Designing a minibinder against a bacterial DUF669 domain-containing protein

The target, a bacterial DUF669 domain-containing protein or possibly one domain of it, had the sequence: MAIIAKDNRKEFTPAPEGLHQAVCVDVVDLGLQATPWGEKQKVDIRWQIDQADPASGRQFMTTKRYTLSLNEKATLRQHLEAWRGKKFTAEELQGFDLEKLIGVNCQIQIVQEISDQGRIYANVQAIVPLGKGMTKIRPSEDYVRVVDRAKADQHGTTQPDEEVAPF

The starting binder, 81 residues in four helices, was: SAEAARIRRMLRQQIQALINPDDDFVKKFEKAAGSPAGGRRLRRRILPEARRLQRQLQAATTREALEEVYRQNRRLVRQVQ

Folding the sequences together gives this model.
């Protein structure tokens, strides 16, 4: 009987290139970051697309990091306006809650790019609205938001009669 | 010291943004260079310098070494502002 050890870390496969139906599954507040252009508030938006990774059976996911700004030239504003199919009004520019995006469908144009470290990653080049007649998709049942992962770990949700480890 | 730790974090974040800029920062390179093609050339020129600073920051164990990384980062940042 053979005892086989292997690296249990799954190979990461970036989302495939092209136009895909997607659903927003998360918005992650990254806080203030120092940049060459001053401190900028950053946010990640995460989508699942309508295609499963054949190796894992799980929906491909992609993430894009934005400066949290609705200024006219900000990428976030341009992507959100393209997603909704219309410009923000002056009233909406006073405050828009990004949490509203969770569960909302769109189509995203993915381009695979090579990072400075040589790794291939999926970049969201463009966002457009979901087409008429397209069936909406929902976030997968097993997705756990980043904010809830910290809460779940902190409360020990997998061990209801839990002892606190000393370390 | 607490101030040294804060400066290290600031430098790490600024240098990382030069190495792997998001789309909003790519626009900053384009503005600094006057065109998208110029921005790509500027980014390519900046990248090896930023990687050197990243390694220097990681190796900096004295105040003098940290201050040198700070000064070099300021010079690099001026090229993209």
């Amino acid at each position: 009987m053979a005892i086989i050890a292997k690296d249990n870390r799954k190979e990461f496969t970036p989302a495939p290139e092209g136009l895909h139906q997607a659903v927003c599954v998360d918005v992650v507040d990254l806080g203030l970051q120092a940049t060459p252009w001053g401190e900028k508030q950053k946010v990640d938006i995460r989508w699942q697309i309508d295609q499963a990774d054949p190796a894992s059976g799980r929906q491909f996911m992609t993430t894009k990091r934005y400066t949290l700004s609705l200024n006219e030239k900000a990428t976030l504003r341009q992507h959100l306006e393209a997603w909704r199919g219309k410009k923000f009004t002056a009233e909406e520019l006073q405050g828009f809650d990004l949490e509203k995006l969770i569960g909302v469908n769109c189509q995203i144009q993915i381009v695979q790019e090579i990072s400075d470290q040589g790794r291939i990653y999926a970049n969201v080049q463009a966002i457009v609205p979901l087409g008429k007649g397209m069936t909406k998709i929902r976030p997968s049942e097993d997705y756990v938001r980043v904010v809830d992962r910290a809460k779940a770990d902190q409360h020990g949700t997998t061990q209801p009669d839990e002892e606190v480890a000393p370390f | 010291s607490a101030e040294a730790a804060r400066i290290r974090r600031m430098l790490r974040q600024q240098i990382q943004a030069l190495i792997n800029p998001d789309d909003d920062f790519v626009k900053k390179f384009e503005k600094a260079a006057g065109s998208p093609a110029g921005g790509r050339r500027l980014r390519r020129r900046i990248l090896p310098e930023a990687r050197r600073l990243q390694r220097q920051l990681q190796a900096a164990t004295t105040r003098e070494a940290l201050e040198e990384v700070y000064r070099q980062n300021r010079r690099l940042v001026r090229q993209v502002q």

The site had three parts. The target's Q33 and A34 led into a loop carrying T35, P36 and W37, which met binder helices 1, 2 and 4. A polar surface with the target's K40, K42, K64, T67, K73, T75 and Q78 faced binder helix 2 and the loop before it. The target's D116, in another loop, lay against binder helices 1 and 3. Every structure and outcome described here was computed, and none was measured.

The first mutant, M10Y/V77A, was predicted to destabilize the complex severely relative to the starting design. Binder M10 had rested on the target's A34, and binder V77 on its P36. The mutant could not be placed reliably, so it remained unclear whether the bulkier tyrosine or the smaller alanine was responsible.

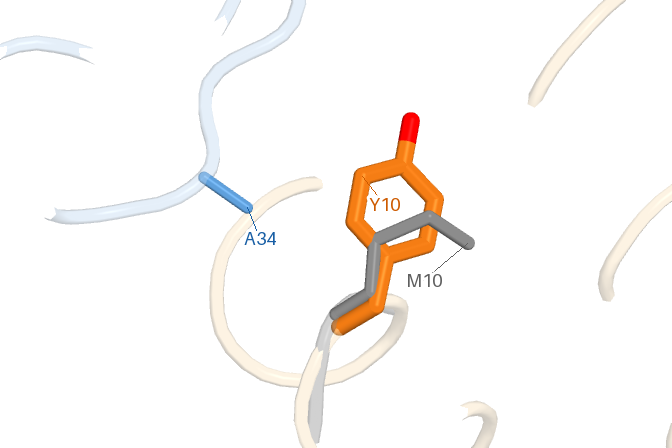
M10Y overlaid on the earlier pose near target A34, with the old side chain gray, the new one orange and target residues blue. Each close-up shows one of several predicted models, with close polar atoms joined by dashes; a bond that most other predictions lack is treated as absent in the text.

L18M/D23Y/K27Y/V80R underperformed badly in silico and gave no dependable binding geometry. The tyrosines replaced binder D23, which had formed a salt bridge with the target's K64, and binder K27, which had hydrogen-bonded to its K73 backbone, T75 and Q78. The other mutations altered packing on the target's P36 and W37, leaving several possible causes.

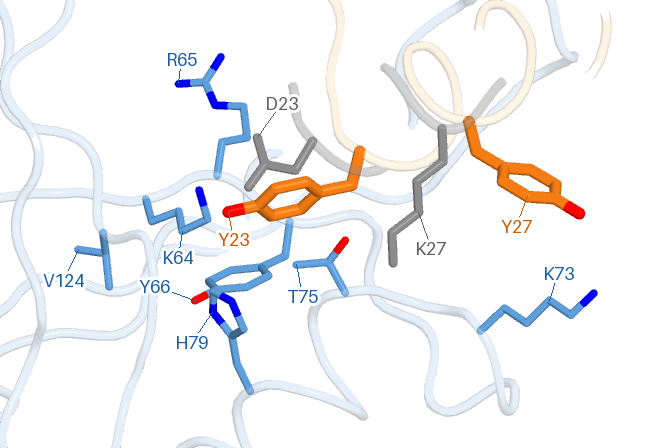
K27Y and D23Y overlaid on the earlier pose, with target K64, K73 and T75.

D24W/V80I also fell far behind the starting design in silico, with its placement uncertain. Binder D24 had hydrogen-bonded to the backbone of the target's T67 and T75, which a bulky indole probably could not reproduce. V80I, against the target's W37, was chemically milder but was not tested alone.

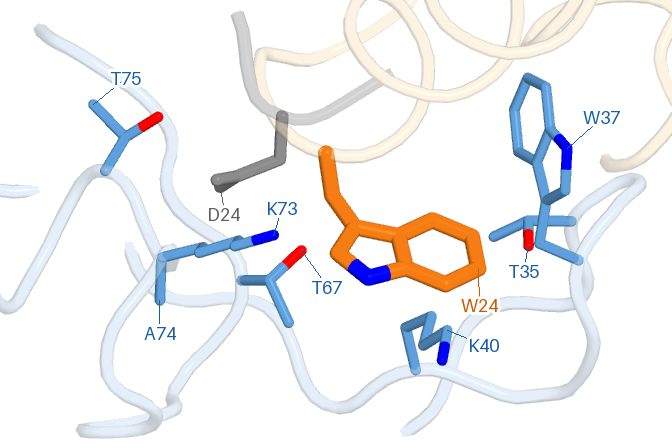
D24W overlaid on the earlier pose, with target T67, A74 and T75.

For D23Q/R51K, the prediction was a strongly destabilized complex. Glutamine removed the charge that had paired with the target's K64, and lysine replaced an arginine that had hydrogen-bonded to the target's D116 backbone. Both looked conservative, yet no trustworthy pose emerged.

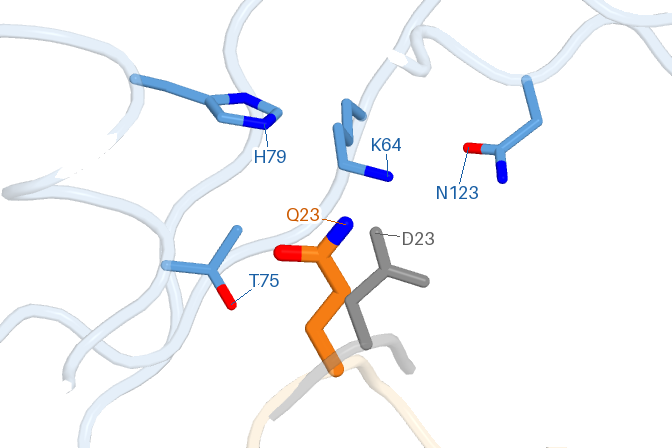
D23Q overlaid on the earlier pose, with target K64 and N123.

V26R/G38A/Y70F outperformed the starting design in silico and became the running best. None of the original residues had steadily touched the target, but the long R26 side chain now hydrogen-bonded to the target's Y121. The binder shifted, gaining hydrogen bonds to the target's Q117 and N123 and losing one to its Q33. Arginine offered the most direct explanation, although A38 and F70, still without steady contact, might have helped the fold.

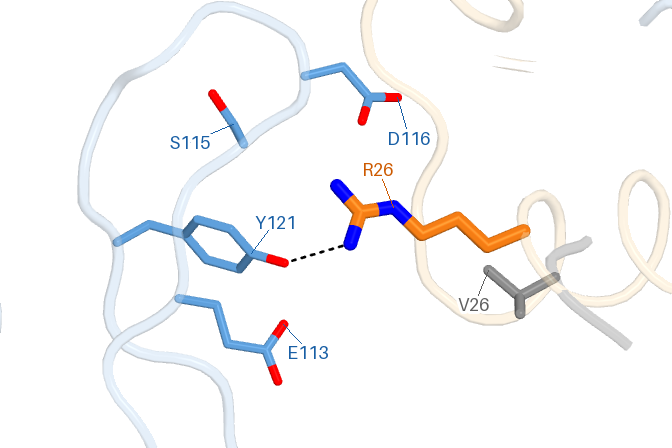
V26R with target E113, D116 and Y121.

Q14F/F29M was predicted to destabilize the complex greatly compared with this running best. Binder Q14 had lain along the target's A34, T35 and P36, hydrogen-bonding to the T35 backbone, and binder F29 had packed against the target's W37. Crowding from the new ring or loss of the old one might have mattered, but the modelled pose was too uncertain to tell.

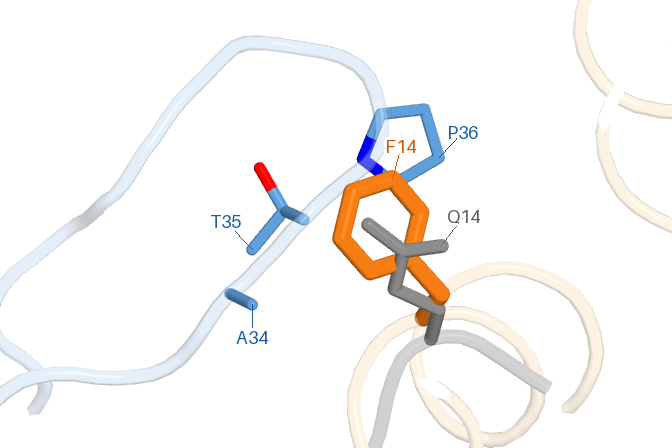
Q14F with target A34, T35 and P36.

Q14E/P21D/F25Y/F29L underperformed by a wide margin in silico and could not be positioned with confidence. Glutamate lacked the hydrogen-bond donor of binder Q14, while both phenylalanines against the target's W37 were altered. P21D added a negative charge where proline had grazed the target's D116, another possible liability.

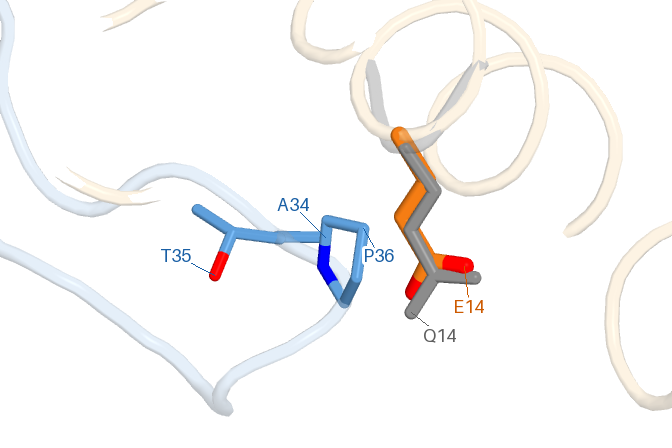
Q14E overlaid on the earlier pose, with target A34, T35 and P36.

F25D/K28E was predicted to stabilize the complex and became the running best. Binder F25 had packed against the target's T35, W37 and K42, while binder K28 had sat near the like-charged target K40. Now D25 formed a salt bridge with that K42 and E28 with that K40, and both still touched the tryptophan. Some hydrogen bonds elsewhere were exchanged. The pair suggested that matching the lysines' charge was worth more here than an aromatic ring, though neither mutation could be credited alone.

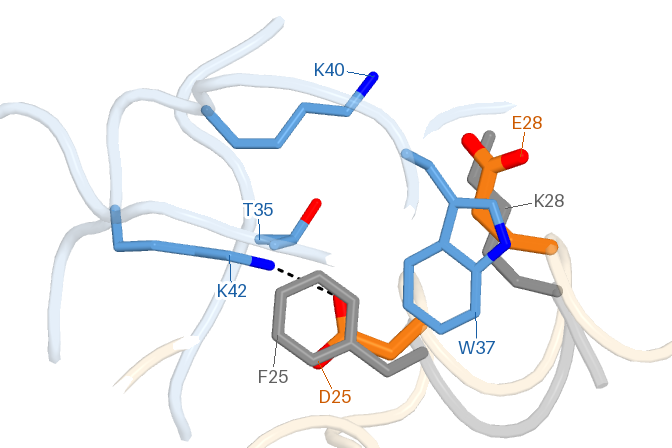
F25D and K28E with target T35, W37, K40 and K42.

Q13L/D24L underperformed the running best in silico. Binder L13 still touched the target's A34 but gave up glutamine's hydrogen bonds. Binder L24 lost the hydrogen bonds to the target's T67 and T75 and lay instead against its K42, R65 and Y66. The binder moved, trading salt bridges with the target's K64 and E113 for others, which suggested that the aspartate had helped hold helix 2 in place.

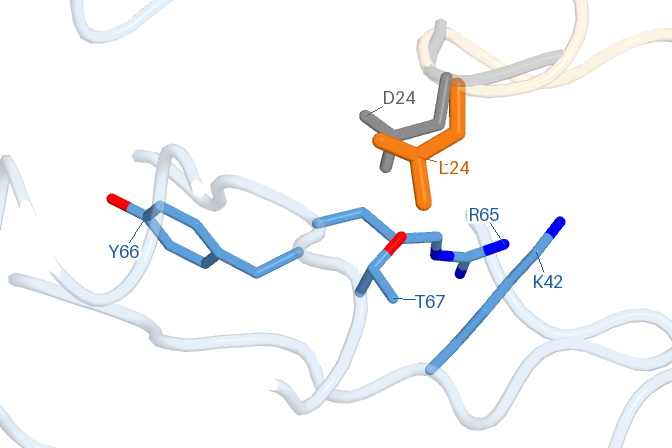
D24L with target K42, R65, Y66 and T67, the old binder overlaid on the new pose.

A large predicted destabilization followed L18V/D23R/D24E. Binder R23 put a positive charge beside the target's K64, probably turning attraction into repulsion. The longer E24 kept hydrogen bonds to the target's T75 but not to its T67 backbone, and the shorter V18 scarcely reached its P36.

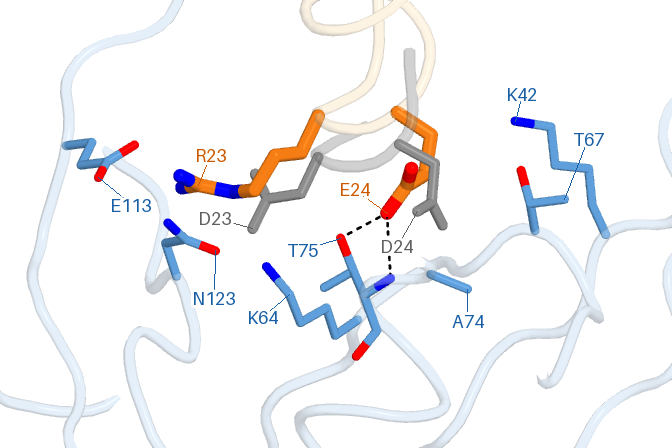
D24E and D23R with target K64, T67 and T75.

L18I/K27E/Q81R was predicted to destabilize the complex. Binder I18 and R81 preserved their predecessors' contacts with the target's P36. Binder E27, however, kept a hydrogen bond only to the target's T75, losing those to its K73 backbone and Q78, and binder D24 let go of that threonine. Position 27 seemed to need a hydrogen-bond donor, so extra negative charge was apparently not useful everywhere on helix 2.

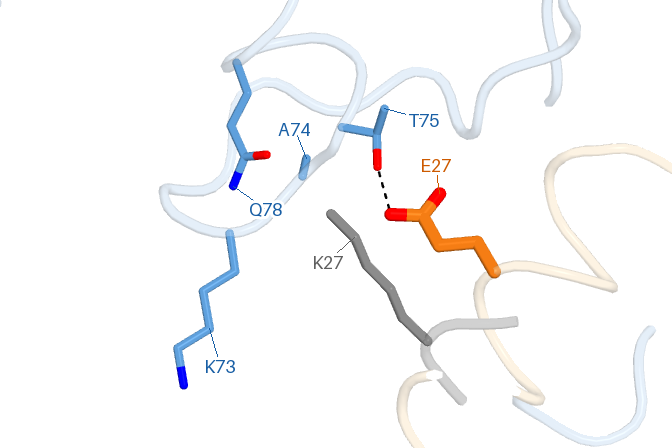
K27E with target K73, T75 and Q78.

Q14L/D23W/D24M/R26V underperformed heavily in silico. Binder L14 kept its packing but lost the hydrogen bond to the target's T35. The other mutations removed polar links to the target's K64, T67, T75, E113 and Y121, and the binder shifted. Packing of the new W23 on the target's K73 was apparently a poor substitute.

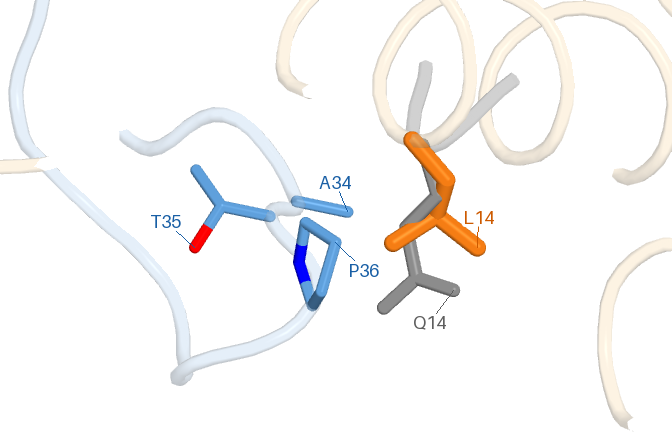
Q14L with target A34, T35 and P36.

With D22Y/D23Q, the complex was predicted to be much less stable, and no reliable pose was found. The two binder aspartates had paired with the target's K42 and K64. Neutral replacements could form neither salt bridge, a likely reason for the result.

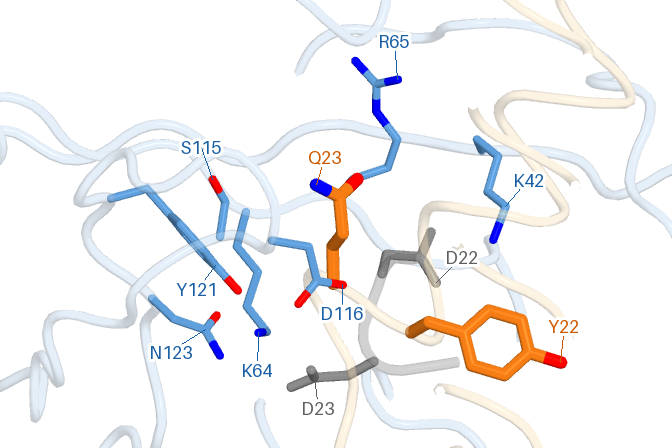
D22Y and D23Q overlaid on the earlier pose, with target K42 and K64.

Q14V/L47F performed about as well as the running best in silico and was not carried forward. Binder V14 packed along the target's A34, T35 and P36 without glutamine's hydrogen bond, and binder M10 lost contact. Binder F47 lay against the target's D116 and Q117, where leucine had hardly reached. Either the effects offset each other or both were small, but the hydrogen bond was evidently dispensable in this pairing.

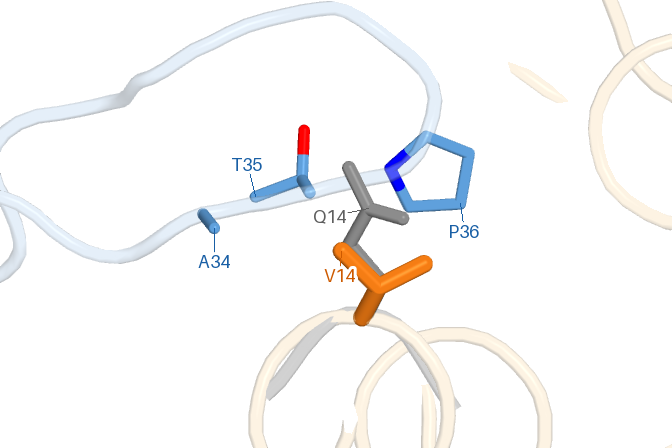
Q14V with target A34, T35 and P36.

R9Y/L18K/D24P/V80I was predicted to destabilize the complex sharply, leaving the binder's position unresolved. Proline removed the carboxylate that had engaged the target's T67 and T75, and lysine brought a charge to the nonpolar contact with its P36. Either could have been costly, and the roles of the other mutations could not be separated.

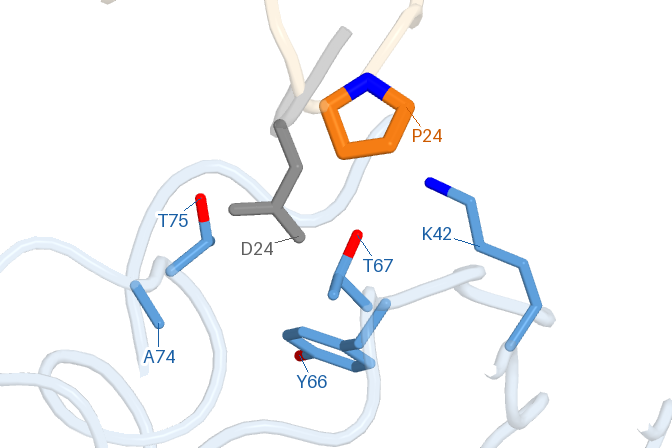
D24P overlaid on the earlier pose, with target T67 and T75.

Q13L/I19L/K31A/Q54N outperformed the running best in silico and replaced it. Binder L13 packed on the target's Q33 and A34 without hydrogen bonds. Binder L19 settled against the target's D116, which isoleucine had not steadily touched in the preceding design, and binder N20 gained a hydrogen bond to that residue's backbone. Binder A31 and N54 made no lasting contact. Because Q13L was tolerated here, D24L became the likelier cause of the earlier Q13L/D24L result.

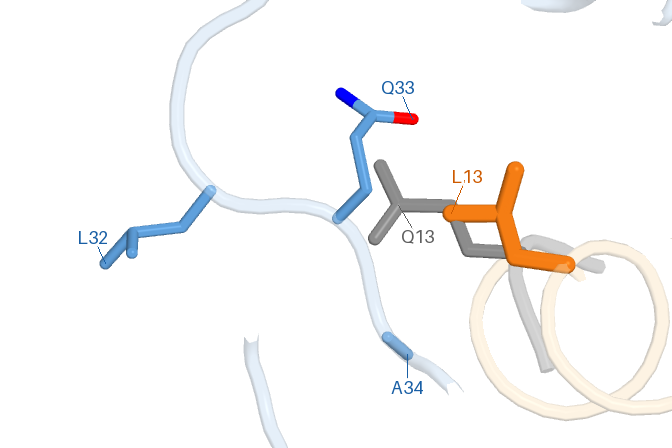
Q13L with target L32, Q33 and A34.

D22R/D23I underperformed drastically in silico. The salt bridges to the target's K42 and K64 disappeared and the binder adopted a different pose, with R22 beside the like-charged target R65 and I23 on the target's Y121. This again suggested that the aspartates helped orient the binder.

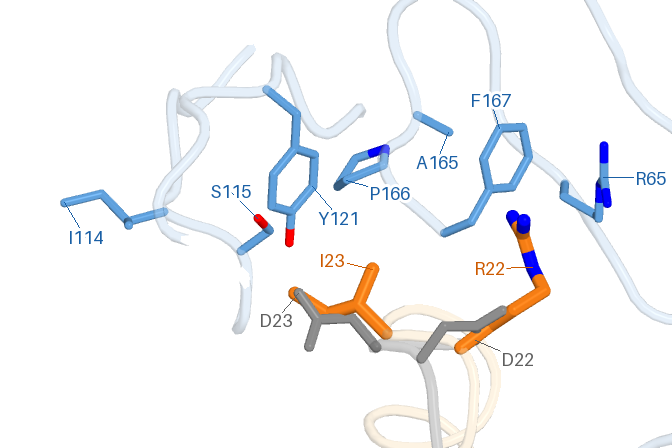
D22R and D23I with target R65, Y121 and F167, the old binder overlaid on the new pose.

Q14I/L19P/E28A was predicted to destabilize the complex markedly. Binder I14 made no steady contact, P19 only brushed the target's Q117, and A28 still touched the target's W37 but lost the salt bridge to its K40. The pose shifted, and binder L18 left the target's P36. Since valine had been tolerated at position 14, distortion of helix 1 by proline or the lost charge pair seemed at least as likely a cause as isoleucine.

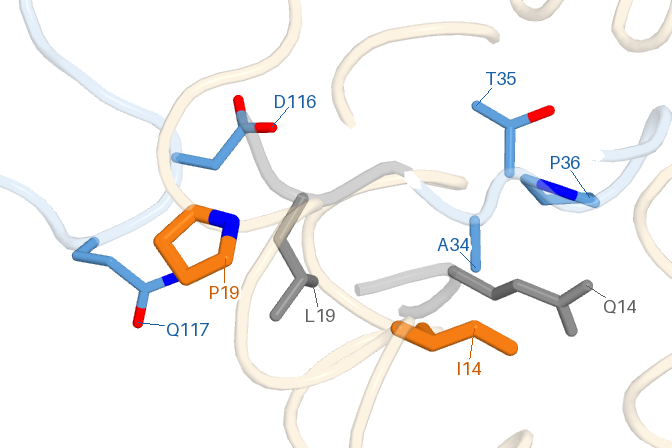
Q14I and L19P with target A34, T35, P36, D116 and Q117.

The best design overall carried Q13L/I19L/F25D/V26R/K28E/K31A/G38A/Q54N/Y70F. It far outperformed the starting design in silico, with a confidently predicted interface, and its sequence was: SAEAARIRRMLRLQIQALLNPDDDDRKEFEAAAGSPAAGRRLRRRILPEARRLNRQLQAATTREALEEVFRQNRRLVRQVQ

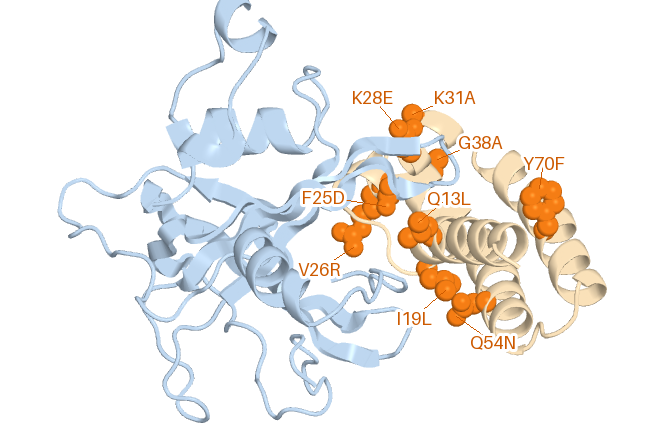
The whole final complex, with the target pale blue, the binder pale orange and side chains that differ from the start as orange spheres.

The predictions favored, above all, acidic binder residues facing the target's lysines: D22 and D25 toward K42, D23 toward K64 and E28 toward K40. They also favored a short aspartate at binder position 24 for the target's T67 and T75. Positive side chains suited the next positions out, with binder R26 pairing with the target's E113 and binder K27 hydrogen-bonding to its K73 backbone, T75 and Q78. Binder L19, N20 and R51 engaged the target's D116 loop.

Along the target's Q33 to W37, the favored design relied mostly on nonpolar packing from binder M10, L13, L18, F29, V77 and V80, with glutamine at position 14, where valine was also tolerated alongside L47F. The predictions argued against neutral or positive residues at binder positions 22 and 23, every replacement tried for D24, glutamate at 27 and proline at 19. Because mutations were always tested in groups, these preferences remained inferences, best supported at positions 23 and 24.